# Designing a minibinder for a MarR family regulator

The target is a MarR family transcriptional regulator from Actinomycetes.

Target sequence: MGGSTTSAHDGPGQALFRFVRYWSRRSIVAGHVVDPERLAHGRDVMVTEAVQALRDRGRPTVNGVAEQLGIDQSGASRFVTQAVERGYLRKISSPSDSRQKLLDVTPDGAALVQAAHEWQEAIFAELASDFSEAEIQQFHRFMERLVAAGETSSEANADRSRP

Starting binder sequence: SLFADFARLHMLNEFVPWARADLEEAIARGAPPEEIEAAREALESLQRQYERAQRKYDRDFERWWRERQ

All structures and binding outcomes here are computational predictions, and none comes from an experiment.

## Trial 1: R8D + H10N + E14R + D22K

The predicted effect of R8D + H10N + E14R + D22K is unfavorable for binding, so the starting design remains the running best. In that design, binder Arg8 hydrogen-bonds to the backbone of target Gly70, binder His10 lies against target Val20, Arg21 and Ser24, and binder Asp22 forms a salt bridge with target Arg78. Binder Glu14 only grazes the target. The variant has no reliable placement, but a lysine facing Arg78 would plausibly turn attraction into repulsion.

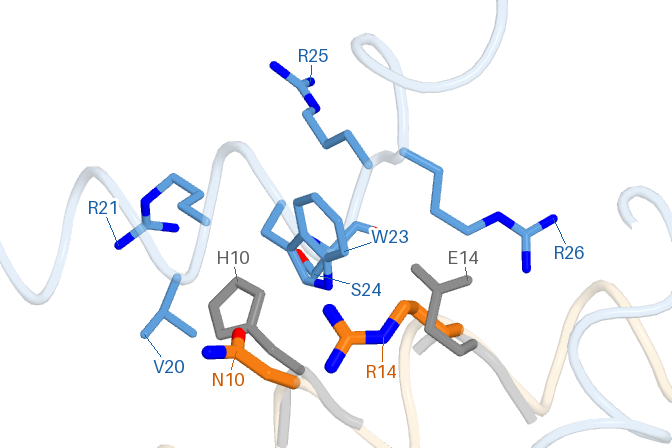
H10N and E14R are overlaid on the earlier design's pose near target Val20, Arg21 and Ser24, with old side chains gray, new ones orange and target residues blue. These views use one predicted model apiece and draw its polar contacts as dashes; the discussion ignores those that don't recur across predictions.

## Trial 2: A38Y + L43Y + S45A

The A38Y + L43Y + S45A variant's predicted engagement with the target intensifies, and it becomes the running best. Binder Ala38 made no lasting contact, whereas tyrosine lies along target Ser77, Arg78 and Thr81 and hydrogen-bonds to Ser77 and Thr81. A ring tipped with a hydroxyl suits this partly polar surface and may explain the gain. Binder Ala45 rests against target Asp72, giving up serine's hydrogen bonds to Asp72 and Ser74. Binder Tyr43 stays off the interface.

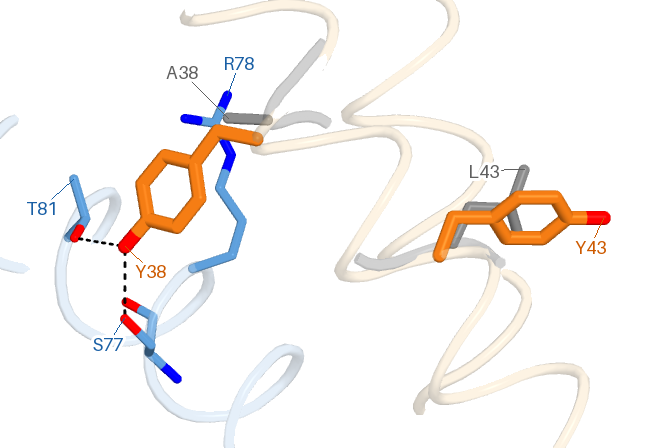
A38Y and L43Y are shown with target Ser77, Arg78 and Thr81.

## Trial 3: F3I + A39V + A42L

Predicted binding under F3I + A39V + A42L is severely impaired, and the swaps are dropped. Binder Phe3 had covered the hydrophobic patch of target Leu16, Phe17 and Val20. Binder Ala42 sat against target Arg78, which Ala39 only brushed. No dependable complex emerges, perhaps because isoleucine covers less of the patch or the larger side chains crowd Arg78.

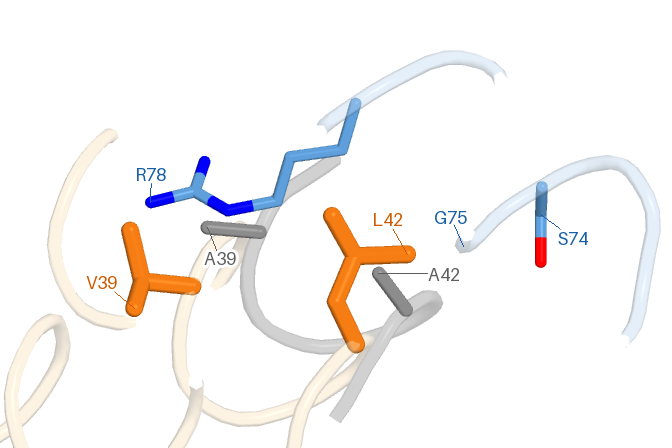
A42L and A39V are shown near target Ser74, Gly75 and Arg78.

## Trial 4: F6L + H10L

The F6L + H10L form is predicted to grip the target more tightly and becomes the running best. Binder Phe6 touched target Phe17, Val20 and Arg21, while leucine keeps only Phe17. Binder Leu10 keeps target Val20 but loses histidine's hydrogen bond to Ser24. Leucine favors helices and suits nonpolar neighbors, but the thinner contacts do not explain the gain.

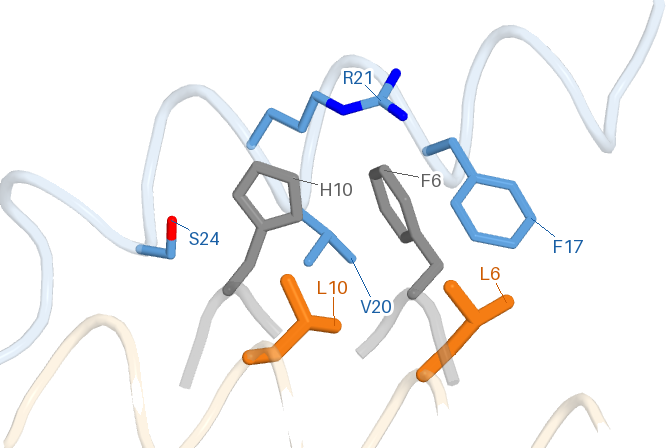
H10L and F6L are shown with target Phe17, Val20, Arg21 and Ser24.

## Trial 5: W18Y + Y38E + W65L

W18Y + Y38E + W65L is predicted to be unfavorable for binding and is set aside. Binder Tyr18 retains tryptophan's contacts with target Gly42, Arg43 and Phe79 but misses Met46. Binder Glu38 gains a salt bridge to target Arg78 while losing the hydrogen bonds to Ser77 and Thr81. Position 65 makes no steady contact either way. The new charge pair apparently cannot make up for what the larger rings supplied.

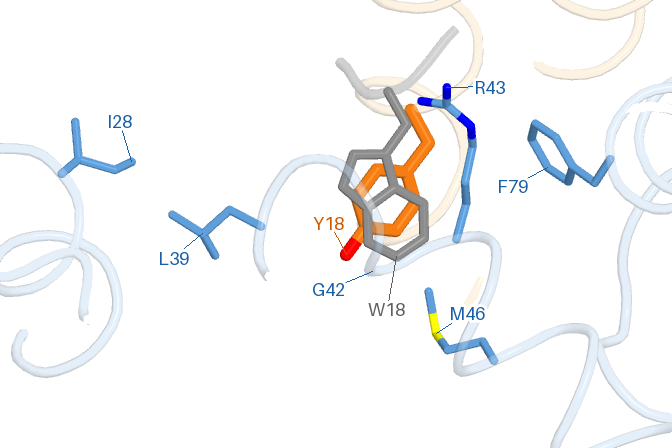
W18Y is shown with target Gly42, Arg43, Met46 and Phe79.

## Trial 6: E14S + A39Q + L46I

The predicted effect of E14S + A39Q + L46I is strongly unfavorable, leaving the running best unchanged. Binder Glu14 and Ala39 were marginal to the interface, but binder Leu46 nestled against target Ile71, Gly75 and Phe79. Isoleucine branches closer to the backbone and may fit there poorly. Without a trustworthy model of the complex, that remains a guess.

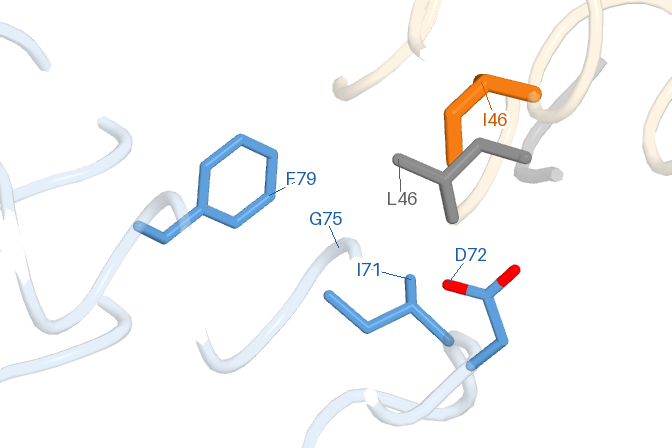
L46I is shown with target Ile71, Gly75 and Phe79.

## Trial 7: F15A + E35V + L46E

The F15A + E35V + L46E variant's predicted engagement fades sharply, with no settled binding position, and it is discarded. Binder Phe15 had filled the hydrophobic site formed by target Met46, Leu69, Ile71 and Phe79. Alanine would leave a gap there, and binder Glu46 would bring a charge alongside. Binder Val35 also cannot keep glutamate's salt bridge to target Arg78. Any of these could contribute.

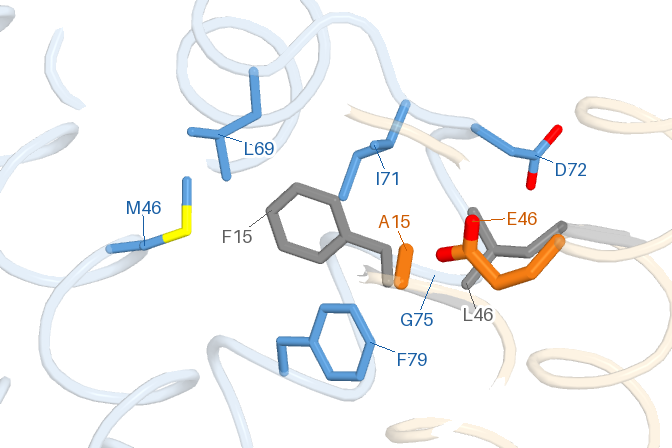
F15A and L46E are overlaid on the earlier design's pose near target Met46, Leu69, Ile71 and Phe79.

## Trial 8: F15L

Predicted binding under F15L is greatly impaired, so phenylalanine stays. This lone swap leaves the binder without a reliable placement. Leucine is nonpolar too, which suggests that the site around target Met46, Leu69, Ile71 and Phe79 is sensitive to shape as well as hydrophobicity.

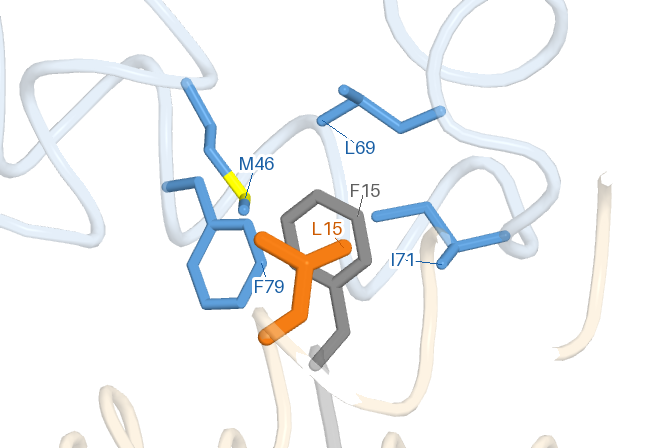
F15L is shown with target Met46, Leu69, Ile71 and Phe79.

## Trial 9: A31E

The A31E form is predicted to hold the target more tightly and becomes the running best. Neither residue at this binder loop position makes steady target contact. However, binder Arg29 no longer sits close to target Arg78. The added negative charge may help indirectly by easing that repulsion.

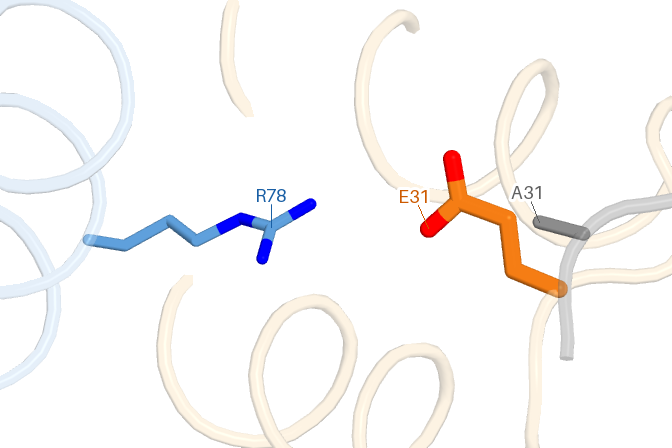
A31E is shown with target Arg78.

## Trial 10: A4Y + D5E + L6E + P17K

A4Y + D5E + L6E + P17K is predicted to be favorable for binding, and all four swaps carry forward. Where alanine hardly reached the target, binder Tyr4 lies against target Gly150 and hydrogen-bonds to the backbone of Leu146. Glycine's lack of a side chain lets a ring approach closely. Binder Glu6 keeps the contact with target Phe17 and adds a salt bridge to Arg21, while binder Phe3 settles back onto target Leu16, Phe17 and Val20. Binder Glu5 and Lys17 make no lasting contact, though removing proline may steady the helix. No single swap can be credited.

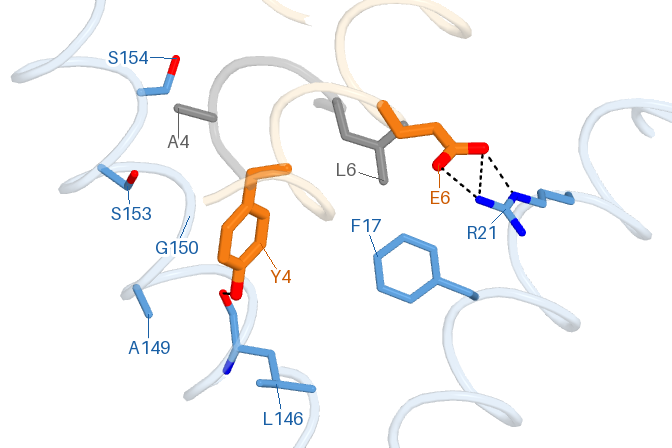
A4Y and L6E are shown with target Phe17, Arg21, Leu146 and Gly150.

## Trial 11: Y4V + M11N + Y38F + Q49S

The predicted effect of Y4V + M11N + Y38F + Q49S is unfavorable, and the running best stands. Binder Val4 loses tyrosine's contacts, and Phe38 still lies along target Ser77, Arg78 and Thr81 but cannot hydrogen-bond to them. Binder Asn11 trades contact with target Met46 for a hydrogen bond to the Leu69 backbone. Binder Ser49 bonds to the side chain of target Asp72, whereas glutamine reached the Gly70 and Asp72 backbone and touched Ile71. The new polar contacts seem not to repay these losses.

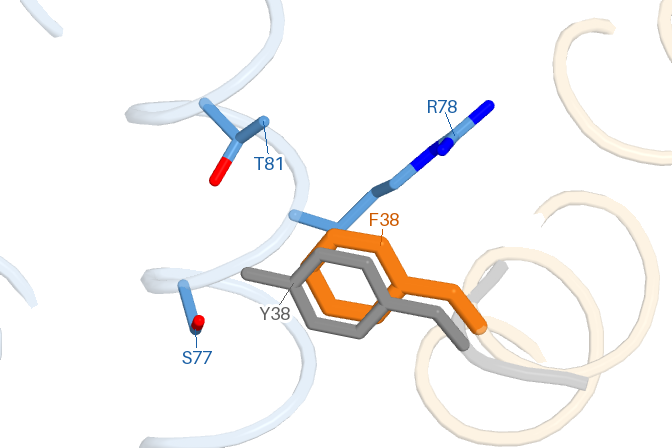
Y38F is shown with target Ser77, Arg78 and Thr81.

## Trial 12: E35R + A42G

The E35R + A42G variant's predicted engagement falls steeply, and it is not kept. Both binder positions faced target Arg78. Arginine would replace a salt bridge with like charges, while glycine removes a contacting methyl group and tends to loosen helices. Both explanations are tentative, since no dependable complex is obtained.

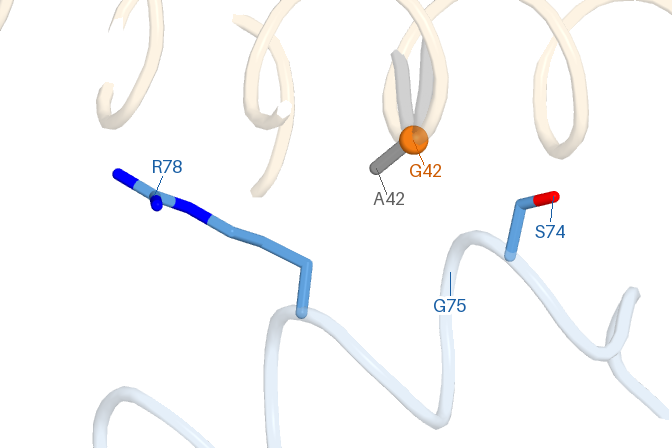
A42G is overlaid on the earlier design's pose near target Ser74, Gly75 and Arg78.

## Trial 13: Y4A + Y38D + A45S

Predicted binding under Y4A + Y38D + A45S is heavily impaired, so the running best is retained. Binder Ala4 loses hold of the target, and Asp38 only skims target Arg78. Binder Ser45 recovers its hydrogen bonds to target Asp72 and Ser74, and binder Arg52 gains a salt bridge to Asp72. These gains apparently fall well short of replacing the two tyrosines.

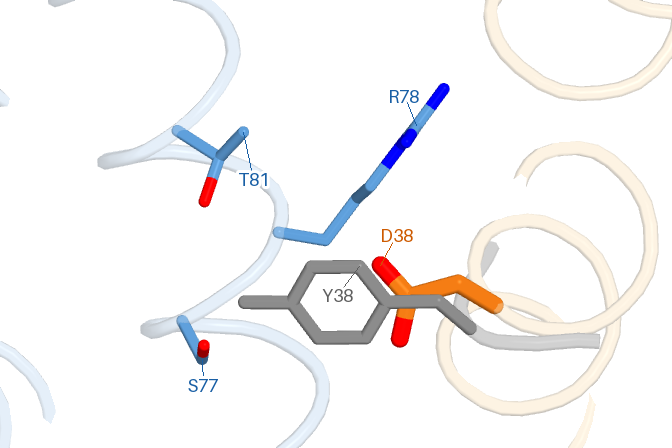
Y38D is shown with target Ser77, Arg78 and Thr81.

## Trial 14: M11E + F15I + K56R

The M11E + F15I + K56R form is predicted to grip the target more tightly and becomes the running best. Binder Ile15 keeps target Met46, Ile71 and Phe79 but releases Leu69, whose backbone now hydrogen-bonds to binder Arg8. Binder Glu11 gives up methionine's contact with target Met46, and binder Arg56 just brushes target Ser161. Position 15 evidently need not be aromatic. The contacts do not show why isoleucine fares better than leucine did, and the surrounding sequence also differs.

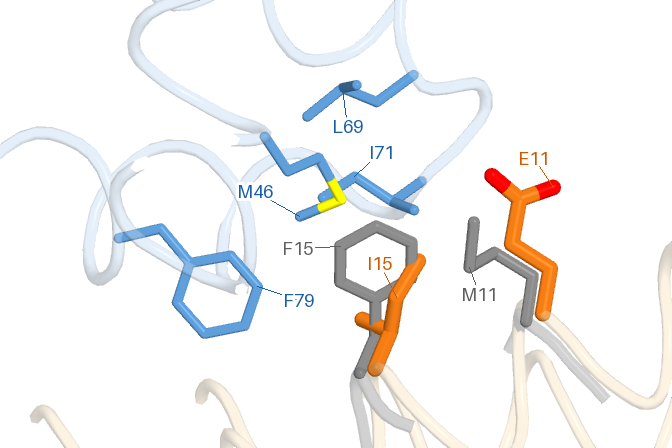
F15I and M11E are shown with target Met46, Leu69, Ile71 and Phe79.

## Trial 15: I15D + Y38V

I15D + Y38V is predicted to be highly unfavorable for binding and is dropped. The variant finds no convincing position on the target. Binder Asp15 would bury a charge among target Met46, Ile71 and Phe79, and binder Val38 lacks the reach and hydroxyl that engaged target Ser77 and Thr81.

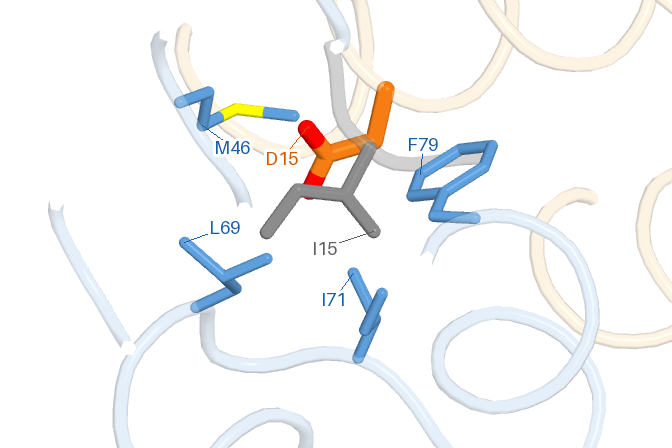
I15D is shown with target Met46, Ile71 and Phe79.

## Trial 16: F3I + W18E + A26Y

The predicted effect of F3I + W18E + A26Y is strongly unfavorable, and the running best holds. Binder Ile3 leaves target Leu16, Phe17 and Val20, and neighboring Tyr4 loses its backbone hydrogen bond. Binder Glu18 forms a salt bridge with target Arg43 but loses Met46, while binder Tyr26 newly touches target Arg78. Lost hydrophobic coverage probably outweighs these additions.

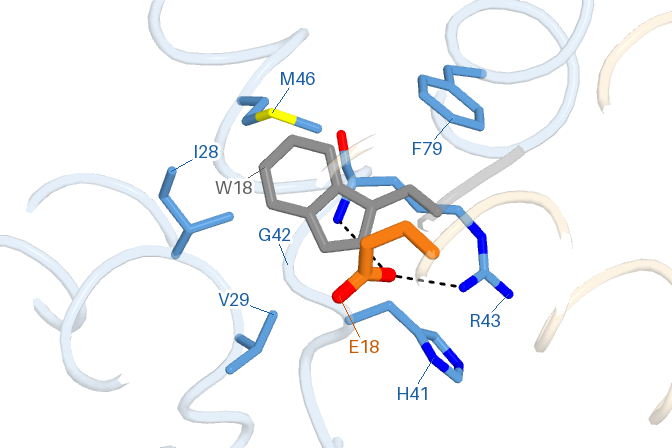
W18E is shown with target Gly42, Arg43 and Met46.

## Trial 17: E35Q + A42V

The E35Q + A42V variant's predicted engagement fades markedly, and it is set aside. Binder Gln35 hydrogen-bonds to target Arg78 in place of the salt bridge. Binder Val42 adds contact with target Gly75, but binder Tyr38 loses its hydrogen bonds to Ser77 and Thr81, bonding to the Ser74 backbone instead. The extra bulk may displace the tyrosine, although the lost charge could matter as much.

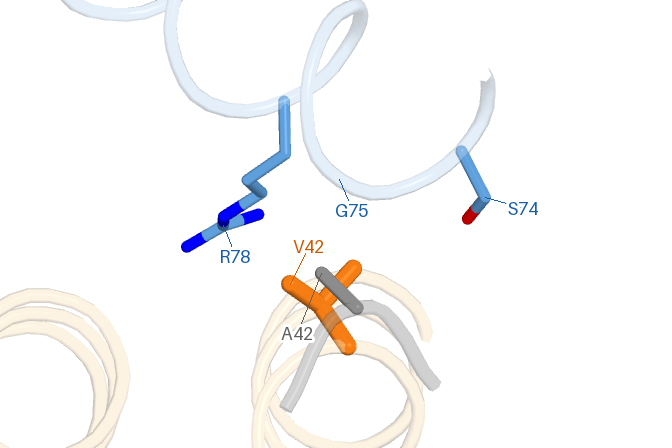
A42V is shown with target Ser74, Gly75 and Arg78.

## What the target wants from a binder

The best design overall comes from trial 14 and is predicted to bind far better than the start.

Final binder sequence: SLFYEEARLLELNEIVKWARADLEEAIARGEPPEEIEYAREAYEALQRQYERAQRRYDRDFERWWRERQ

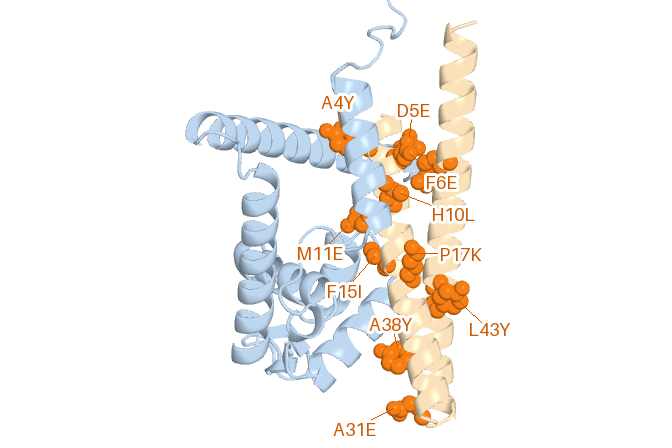
The final complex shows the target in pale blue and the binder in pale orange, with side chains that differ from the start as orange spheres.

The predictions favor a well-fitted hydrophobic center, with binder Ile15, Trp18 and Leu46 covering target Met46, Ile71 and Phe79. Phenylalanine also serves at position 15, whereas leucine is disfavored in the one setting tried. Binder Phe3 covers a second patch at target Leu16, Phe17 and Val20, with binder Leu10 nearby.

At the edges, the models favor tyrosines at binder positions 4 and 38, each offering both a ring and a hydrogen bond. They also favor acidic residues facing the target's arginines: binder Glu6 toward Arg21, and binder Asp22 and Glu35 toward Arg78. Binder Arg8 and Gln49 supply long polar side chains that reach the backbone of the target's Gly70 loop, and a small alanine suits binder position 42.

The predictions argue against charges in the hydrophobic center, positive residues facing target Arg78, and trading the tyrosines, Phe3 or Trp18 for smaller side chains. Most swaps are tested in groups, so these preferences are better supported as a pattern than at any one position.